The target is rubrerythrin from Caldicoprobacter.

Target sequence: MSINIFNDLEAIKLAIAIEERGERFYRQSARKVSDSTARVLLERLAEDEKEHKAVFEGLYQEFLKNKGKFDDEYLYDQDVAAYFNALAHSLIFPNEEEQARVVDQLQSLEDVIRFGIQAEKDSILLYTQMIISSKLSEAKDAFRRLLKEEKRHLVDLQAYLKRE

Starting binder: MTDEEVFELFLEFAKIQMKYDELVKDPNSSPEEIEKYRKKRIKAHKKLHDGSLEWVDNFLAEDDDDQ

Modelled complex:
């Protein structure tokens, strides 16, 4: 059974939501931190997440336009779809309802940075599985670029934590 | 780490996550069983994360364009 384009499109929709939640987290966290170096880092991460979202939105529209029939045969296997749902539930970036509460619960700059580190690790995990499961080379190329940037985010956050 | 090895770690984690979600949702579940699967989930998540990073390092090393 071949994996349907809708499964790849659903994975891209998930990536869009993750990037949007990440942008909000980093931007709200930047507003709370008083350390100017940390604020600059968090604002940069927020802008990167915003740009990643725009990349995925473009991919979504291109794939939808090029594969515009709803009866396209590329569906992820039901087991694969369930596993992506399980990963989505494990992701740490808060939804809109929880975001202010989570940011308020983080009591120090170190807590914010460690939360970001864990979130970037979760993004790497998810995008790795999207690459492995994807049937389309265009989606793999986009996720490759994203993985490079998510790894850089992880390295930057870890490097900041070592300075502290 | 191969595609297949990382995918096996993904499947293992997902099965544990789904069982954990079932246990938390079911009001008849014992606290001991919930805690057992919470610990299993943490272990499986770490294995998957570490394997995914190894896979990513190899994947990106095959591509000379890292800018």
């Amino acid at each position: 059974m071949s994996i349907n384009i809708f499964n790849d499109l659903e994975a891209i929709k998930l990536a869009i939501a993750i990037e949007e939640r990440g942008e909000r987290f980093y931007r709200q966290s930047a507003r709370k931190v008083s350390d100017s170096t940390a604020r600059v880092l968090l604002e940069r991460l927020a802008e990167d997440e915003k740009e990643h979202k725009a990349v995925f939105e473009g991919l979504y529209q291109e794939f939808l336009k090029n594969k515009g029939k709803f009866d396209d045969e590329y569906l992820y296997d039901q087991d694969v779809a369930a596993y992506f749902n399980a990963l989505a539930h494990s992701l740490i970036f808060p939804n809109e309802e929880e975001q202010a509460r989570v940011v308020d619960q983080l009591q120090s700059l170190e807590d914010v940075i460690r939360f970001g580190i864990q979130a970037e690790k979760d993004s790497i995990l998810l995008y790795t599985q999207m690459i492995i499961s994807s049937k389309l080379s265009e989606a793999k190329d986009a996720f490759r670029r994203l993985l490079k940037e998510e790894k850089r985010h992880l390295v930057d956050l870890q490097a900041y934590l070592k300075r502290e | 780490m191969t595609d297949e090895e990382v995918f096996e770690l993904f499947l293992e984690f997902a099965k544990i996550q789904m069982k954990y979600d079932e246990l938390v949702k079911d009001p008849n579940s014992s606290p001991e069983e919930i805690e057992k699967y919470r610990k299993k989930r943490i272990k499986a998540h770490k294995k998957l994360h570490d394997g995914s990073l190894e896979w990513v390092d190899n994947f990106l090393a095959e591509d000379d364009d890292d800018q």

None of these binders has been made or tested; every structure and every effect on binding is a prediction.

## Positions 3 and 63

Do isoleucine in place of the binder's Asp3 and threonine in place of its Asp63 raise binding? They don't; predicted binding falls sharply. Asp3 rests against target Ile132, while Asp63 forms salt bridges with target Arg144 and Lys148. The variant cannot be placed reliably on the target, so the loss of charge pairing is only a possible cause. The starting binder remains the working design.

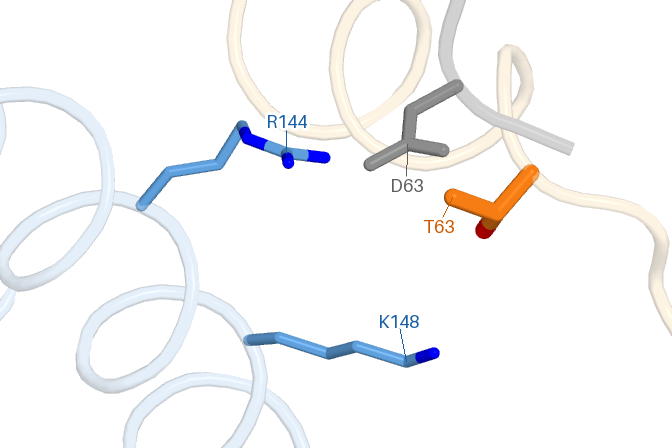
Threonine in place of binder Asp63, with the old side chain gray, the new one orange, and target Arg144 and Lys148 blue. Here and below, any dashes link polar atoms that lie close in one sampled model; the description keeps to bonds found in a majority of the models.

## Positions 10 and 53

Does a binder with tyrosine in place of Phe10 and glutamate in place of Leu53 outperform the working design? No, it is predicted to bind less well. Tyr10 keeps target Leu87 and Gln129 but trades Tyr83 for Leu125 and Leu126. Leu53 lies against target Ile124, whereas the charged glutamate finds no lasting partner. Either change could be responsible.

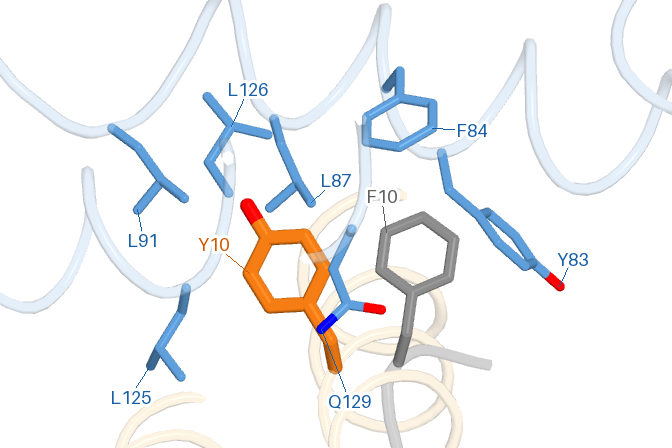
Tyrosine in place of binder Phe10, among target Tyr83, Leu87, Leu125 and Gln129.

## Positions 52 and 57

Would you expect phenylalanine in place of Ser52 and asparagine in place of Asp57 to damage the binder's hold? They do; predicted binding suffers badly. The small Ser52 fits against target Leu125 and Thr128, and Asp57 pairs with target Lys151. A bulky ring may not fit, and a neutral amide cannot form a salt bridge, but the variant yields no dependable arrangement in which to check either idea.

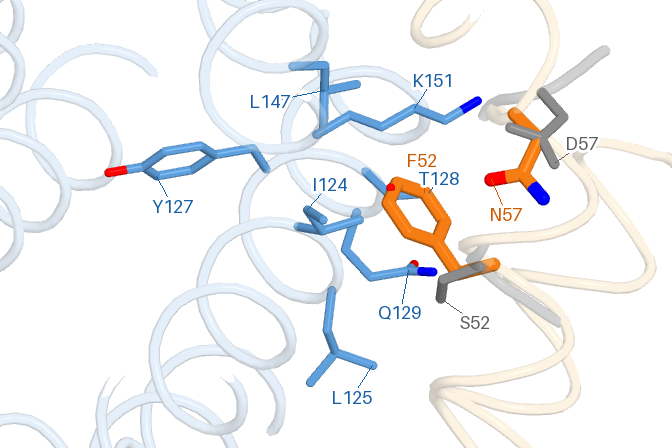
Phenylalanine in place of binder Ser52 and asparagine in place of Asp57, overlaid on the earlier design's pose near target Leu125, Thr128 and Lys151.

## Positions 49 and 55

What do glutamine in place of His49 and tyrosine in place of Trp55 do to the binder's affinity? They raise predicted affinity greatly. His49 simply leans on target Lys121; Gln49 keeps that contact and adds hydrogen bonds to target Gln118 and Asp122, as suits a flexible amide that can both donate and accept. Tyr55 retains tryptophan's contacts with target Thr128 and Ile132 but lets go of Ile131. Binder Phe13 and His45 also reach target Leu91.

The hydrogen bonds are an attractive explanation, though the two substitutions cannot be separated. Both are carried forward in the new working design.

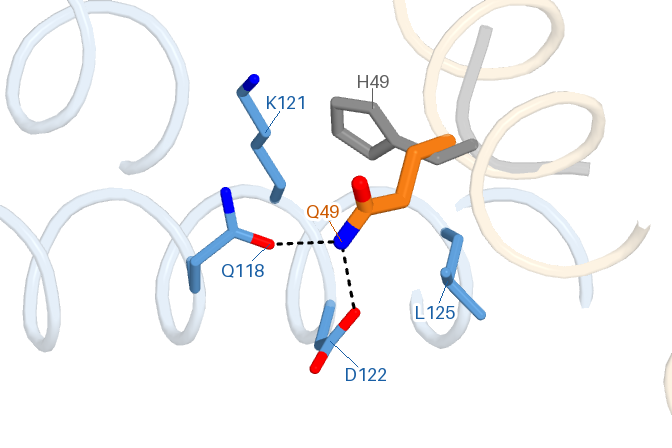
Glutamine in place of binder His49, beside target Gln118, Lys121 and Asp122.

## Positions 11 and 14

With glutamine in place of Leu11 and glycine in place of Ala14, does the binder become less sticky? Yes, it is predicted to be less sticky. Position 11 moves from target Tyr83 to Asp79. Ala14 nestles against target Tyr83 and Leu87, while glycine only grazes Asp79 and Ala82. Glycine removes a methyl group and tends to loosen helices, and either effect may contribute.

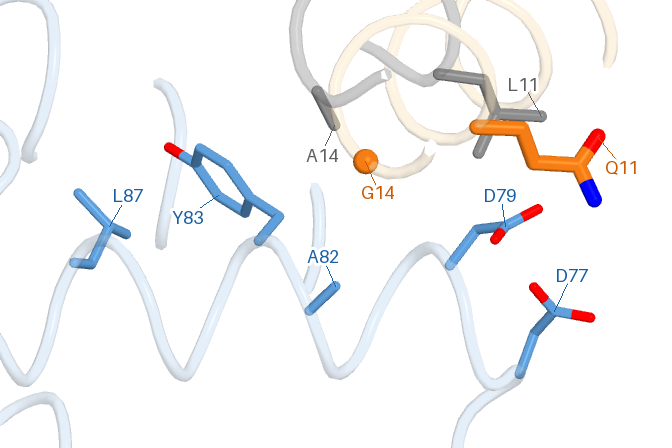
Glycine in place of binder Ala14 and glutamine in place of Leu11, near target Asp79, Tyr83 and Leu87.

## Positions 10 and 59

Do glutamine in place of Phe10 and leucine in place of Phe59 weaken or strengthen the binder's grip? They weaken it greatly in the prediction. Phe10 sits among target Tyr83, Phe84, Leu87 and Gln129. Glutamine keeps Tyr83 and hydrogen-bonds to Gln129, but gives up the other two, both hydrophobic. Leu59 loses the contact with target Arg144 and merely brushes Thr128 and Leu147. The whole binder shifts, which suggests that an anchor has gone.

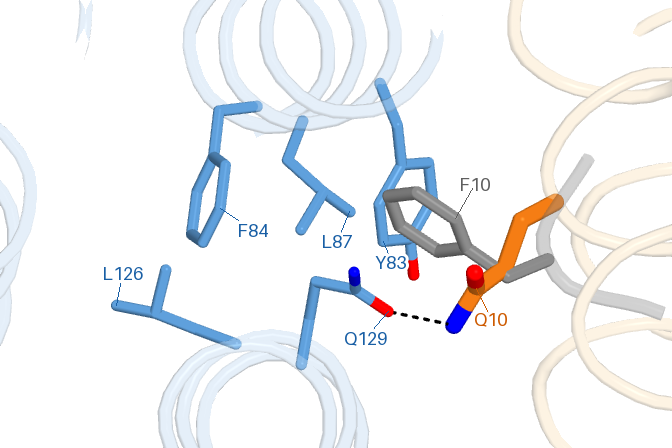
Glutamine in place of binder Phe10, with target Tyr83, Phe84, Leu87 and Gln129.

## Positions 10 and 49

Can you say whether histidine in place of the binder's Phe10 and asparagine in place of its Gln49 raise binding? They don't; computed binding is far lower. His10 hydrogen-bonds to target Gln129 and the backbone of Leu125, but leaves Phe84 and Leu87. The shorter Asn49 holds only target Gln118. New polar bonds at position 10 seem a poor exchange for hydrophobic packing, although position 49 loses contacts too.

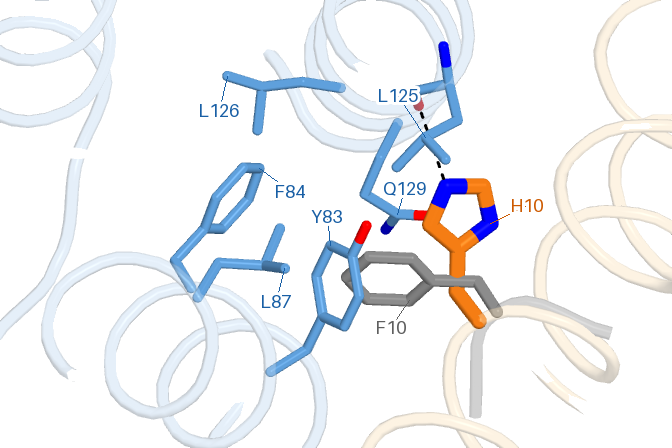
Histidine in place of binder Phe10, near target Phe84, Leu87, Leu125 and Gln129.

## Positions 11 and 52

Does a binder with arginine in place of Leu11 and valine in place of Ser52 beat the working design? No, its predicted binding is weaker. Arg11 leaves target Tyr83 for a salt bridge with Asp79, and Val52 touches target Thr128 as well as Leu125. Meanwhile, binder Val6 loses target Thr128 and its backbone hydrogen bond to target Gln129. The local gains may come at the price of how the first helix sits.

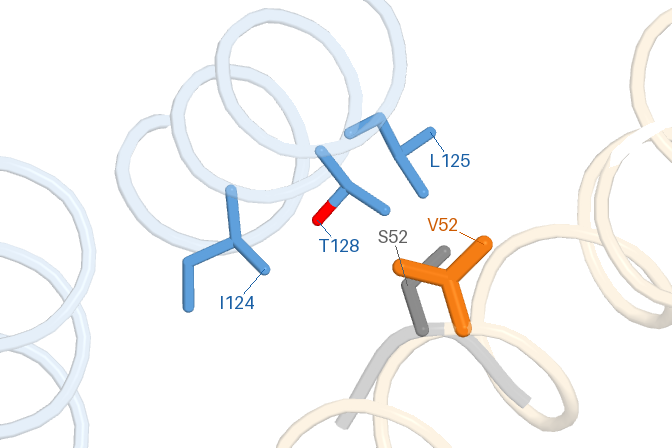
Valine in place of binder Ser52, beside target Ile124, Leu125 and Thr128.

## Positions 10 and 45

Is binding damaged by tyrosine in place of the binder's Phe10 and proline in place of its His45? It is; predicted binding suffers severely. Phe10 normally occupies the patch around target Phe84 and Leu87, while His45 touches target Leu91 and hydrogen-bonds to Asp122. No trustworthy placement emerges for the variant. Proline may disrupt the second helix, but Tyr10 has already appeared in a weaker design and may share the blame.

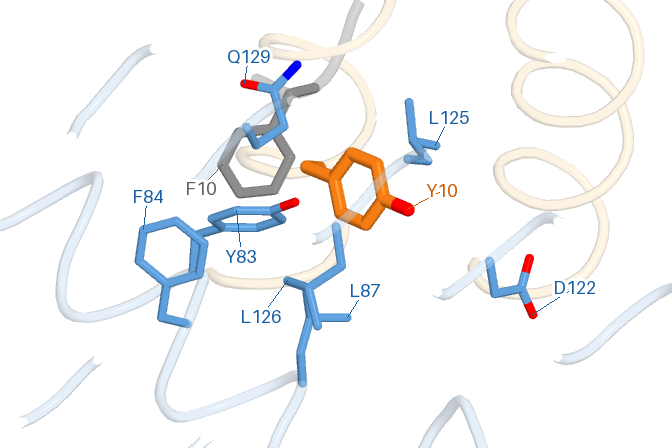
Tyrosine in place of binder Phe10, with target Tyr83, Phe84, Leu87 and Gln129.

## Positions 45 and 48

What happens to the binder's affinity with leucine in place of His45 and valine in place of Leu48? Predicted affinity drops. Leu45 still meets target Leu91, but its side chain cannot hydrogen-bond to Asp122. Val48, shorter than leucine, hardly reaches target Leu125. Each substitution removes an interaction, so both may contribute.

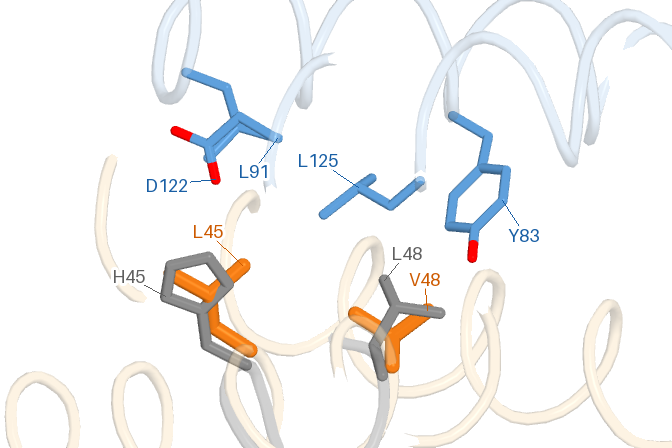
Leucine in place of binder His45 and valine in place of Leu48, near target Leu91, Asp122 and Leu125.

## Positions 49 and 59

Is the binder less sticky with asparagine in place of Gln49 and leucine in place of Phe59? No, it is predicted to be about as sticky, and the working design stays. This time Asn49 keeps the hydrogen bonds to target Gln118 and Asp122 and the contact with Lys121, and Leu59 remains against target Arg144. Each substitution appeared earlier alongside a replacement of binder Phe10, so those large losses now point mainly to position 10.

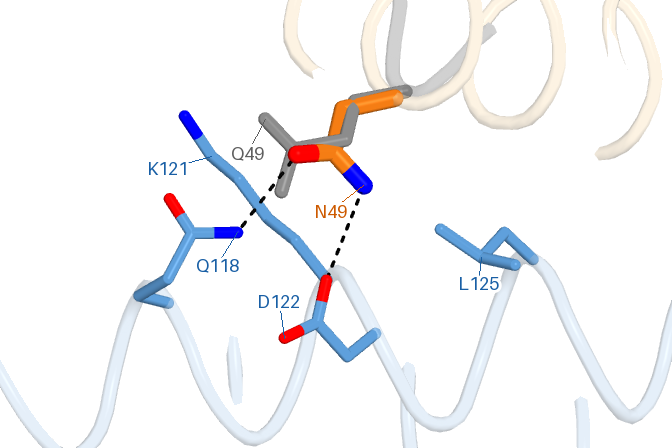
Asparagine in place of binder Gln49, beside target Gln118, Lys121 and Asp122.

## Positions 13 and 45

Does binding weaken or strengthen with glutamate in place of the binder's Phe13 and tyrosine in place of its His45? It is predicted to weaken. Phe13 covers target Leu87 and Leu91, whereas glutamate turns to hydrogen-bond with Tyr83. Tyr45 preserves the bond to target Asp122 but exchanges Leu91 for Leu125. Binder Phe10 also loses target Leu87, so uncovering Leu87 and Leu91 is a plausible cost.

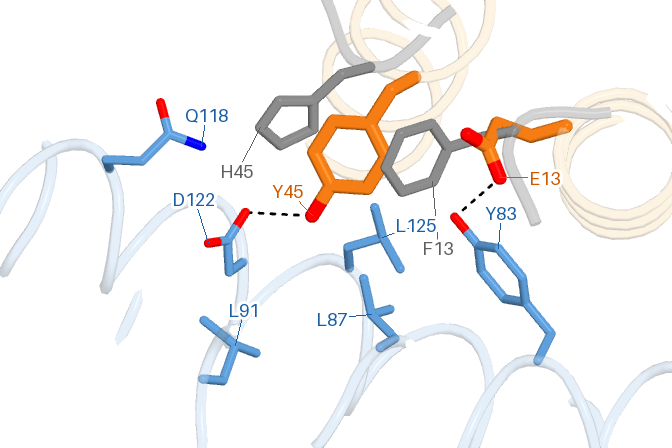
Tyrosine in place of binder His45 and glutamate in place of Phe13, with target Tyr83, Leu87, Leu91 and Asp122.

## Positions 11 and 18

Would you say that glutamine in place of the binder's Leu11 and isoleucine in place of its Met18 raise binding? They do; predicted binding improves. Gln11 lies against target Tyr83, as leucine does, and adds a hydrogen bond to it. Position 18 moves from that tyrosine to target Ala86, a reasonable partner for a nonpolar side chain.

Neither substitution earns the credit alone, and both enter the working design. Since Gln11 can belong to an improved binder, Gly14 looks the likelier culprit in their earlier pairing.

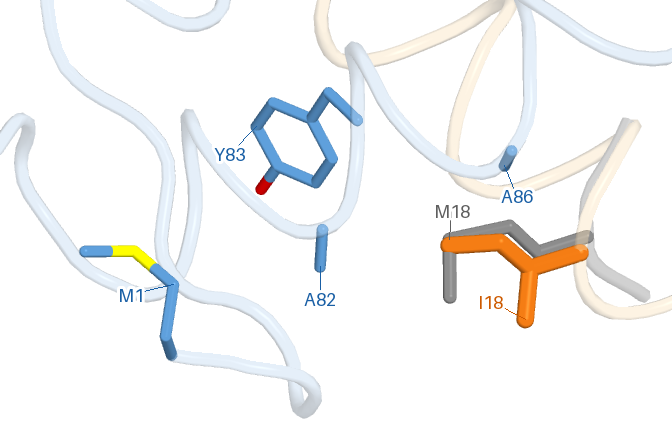
Isoleucine in place of binder Met18, near target Ala82, Tyr83 and Ala86.

## Positions 10 and 48

Does a binder with tyrosine in place of Phe10 and methionine in place of Leu48 outperform this working design? No, its predicted binding falls far short. Met48 keeps leucine's contact with target Leu125. Tyr10 hydrogen-bonds to that residue's backbone but leaves target Tyr83 and Phe84, and binder Gln11 loses its hold on Tyr83 too. The added hydroxyl may draw the ring out of its seat, though methionine's share is unknown.

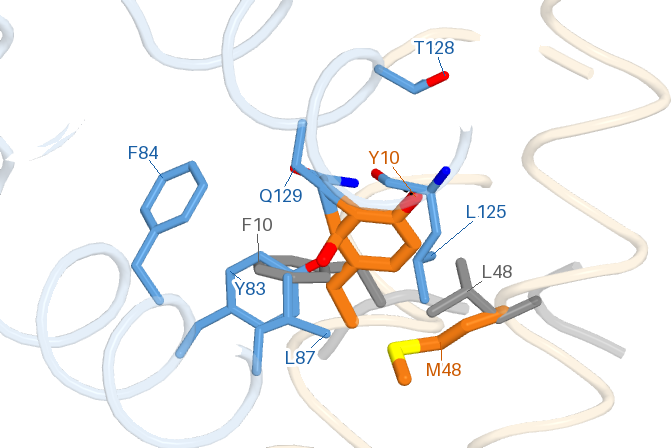
Tyrosine in place of binder Phe10 and methionine in place of Leu48, among target Tyr83, Phe84, Leu87 and Leu125.

## Positions 45 and 56

Do lysine in place of His45 and tyrosine in place of Val56 harm the binder's hold? They do; modelled binding suffers heavily. Lys45 forms a salt bridge with target Asp122 and a hydrogen bond to the backbone of Ser90, while Tyr56 extends from target Leu147 to Lys148 and Lys151. Yet binder positions 45 and 13 both lose target Leu91, and Ala14 loses target Leu87. That lost packing may outweigh the additions.

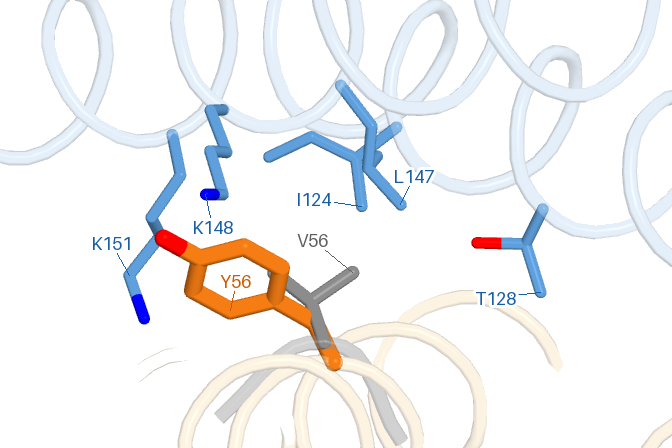
Tyrosine in place of binder Val56, beside target Leu147, Lys148 and Lys151.

## Positions 14 and 45

What do glycine in place of Ala14 and lysine in place of His45 do to the binder's affinity? They lower predicted affinity. Gly14 only skims target Tyr83 and Ala86, where alanine sits against Tyr83 and Leu87. Lys45 again bonds to target Asp122 and Ser90 while giving up Leu91. Both substitutions thin the hydrophobic contact, which may explain the decline.

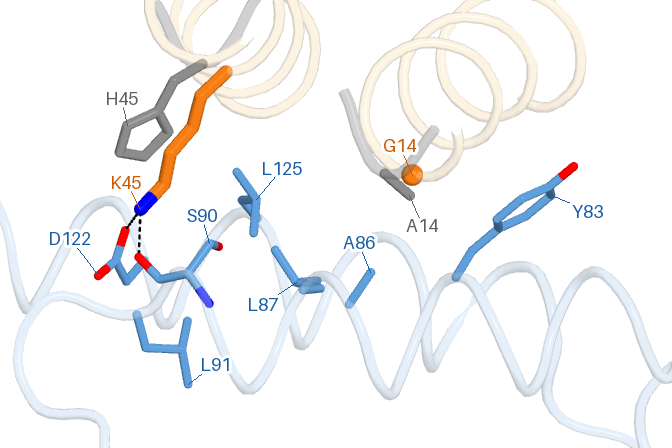
Lysine in place of binder His45 and glycine in place of Ala14, with target Tyr83, Leu87, Ser90, Leu91 and Asp122.

## Positions 56 and 59

With tyrosine in place of Val56 and methionine in place of Phe59, does the binder lose stickiness? No, it is predicted to stick about equally well, and neither substitution is kept. Tyr56 again adds target Lys148 and Lys151 to Leu147, while Met59 leaves target Arg144 and scarcely meets Leu147. Gains and losses may cancel, or both sites may be tolerant. Either way, Lys45 becomes the stronger suspect in its earlier pairing with Tyr56.

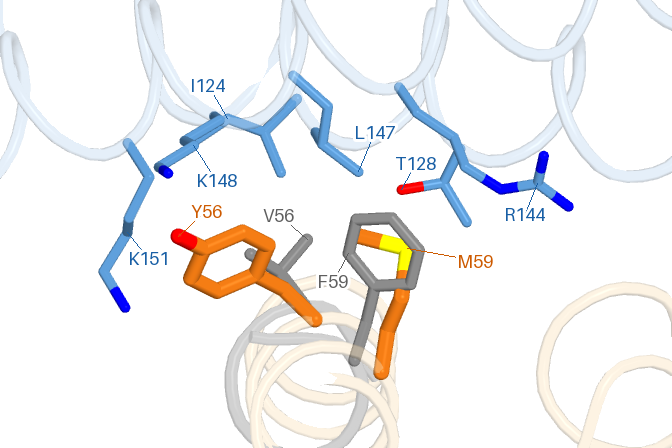
Tyrosine in place of binder Val56 and methionine in place of Phe59, near target Arg144, Leu147, Lys148 and Lys151.

## What the predictions favor

The best design has glutamine in place of Leu11, isoleucine in place of Met18, glutamine in place of His49 and tyrosine in place of Trp55. It is predicted to bind far better than the starting binder, and its interface is modelled with confidence.

Final binder: MTDEEVFELFQEFAKIQIKYDELVKDPNSSPEEIEKYRKKRIKAHKKLQDGSLEYVDNFLAEDDDDQ

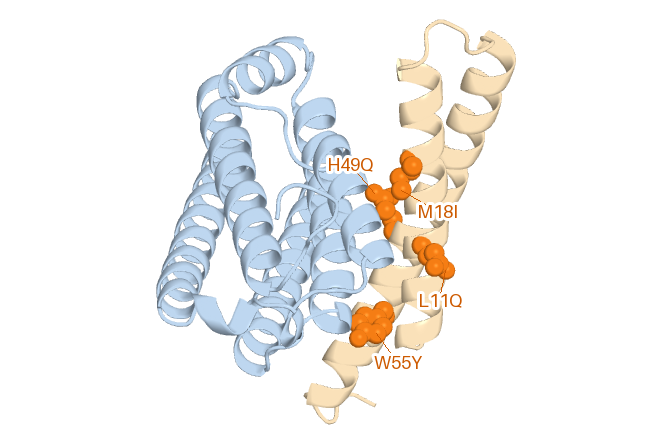
The final complex, with the target pale blue, the binder pale orange and the side chains that differ from the start as orange spheres.

So what does this target want? Because the substitutions come in pairs, single-position lessons are inferences. On the binder's first helix, the predictions favor nonpolar cover for target Tyr83, Phe84, Leu87 and Leu91: phenylalanine at 10 above all, phenylalanine at 13 and alanine at 14. Beside these, they favor Gln11, bonded to target Tyr83, together with Ile18.

On the second helix, they favor His45, which combines packing against target Leu91 with a hydrogen bond to Asp122, and an amide at 49 that reaches target Gln118 and Asp122, accompanied by Tyr55. They also favor keeping binder Leu48, Ser52 and Leu53 against target Ile124 and Leu125, and the binder's aspartates at 3, 57 and 63. Positions 56 and 59 appear more forgiving.

The predictions argue against polar replacements for the binder's Phe10, even tyrosine, and against glutamate at 13 or 53, glycine at 14, proline or lysine at 45, and bulk at 52. Here, a new hydrogen bond or salt bridge seems to help only when the hydrophobic packing around it survives.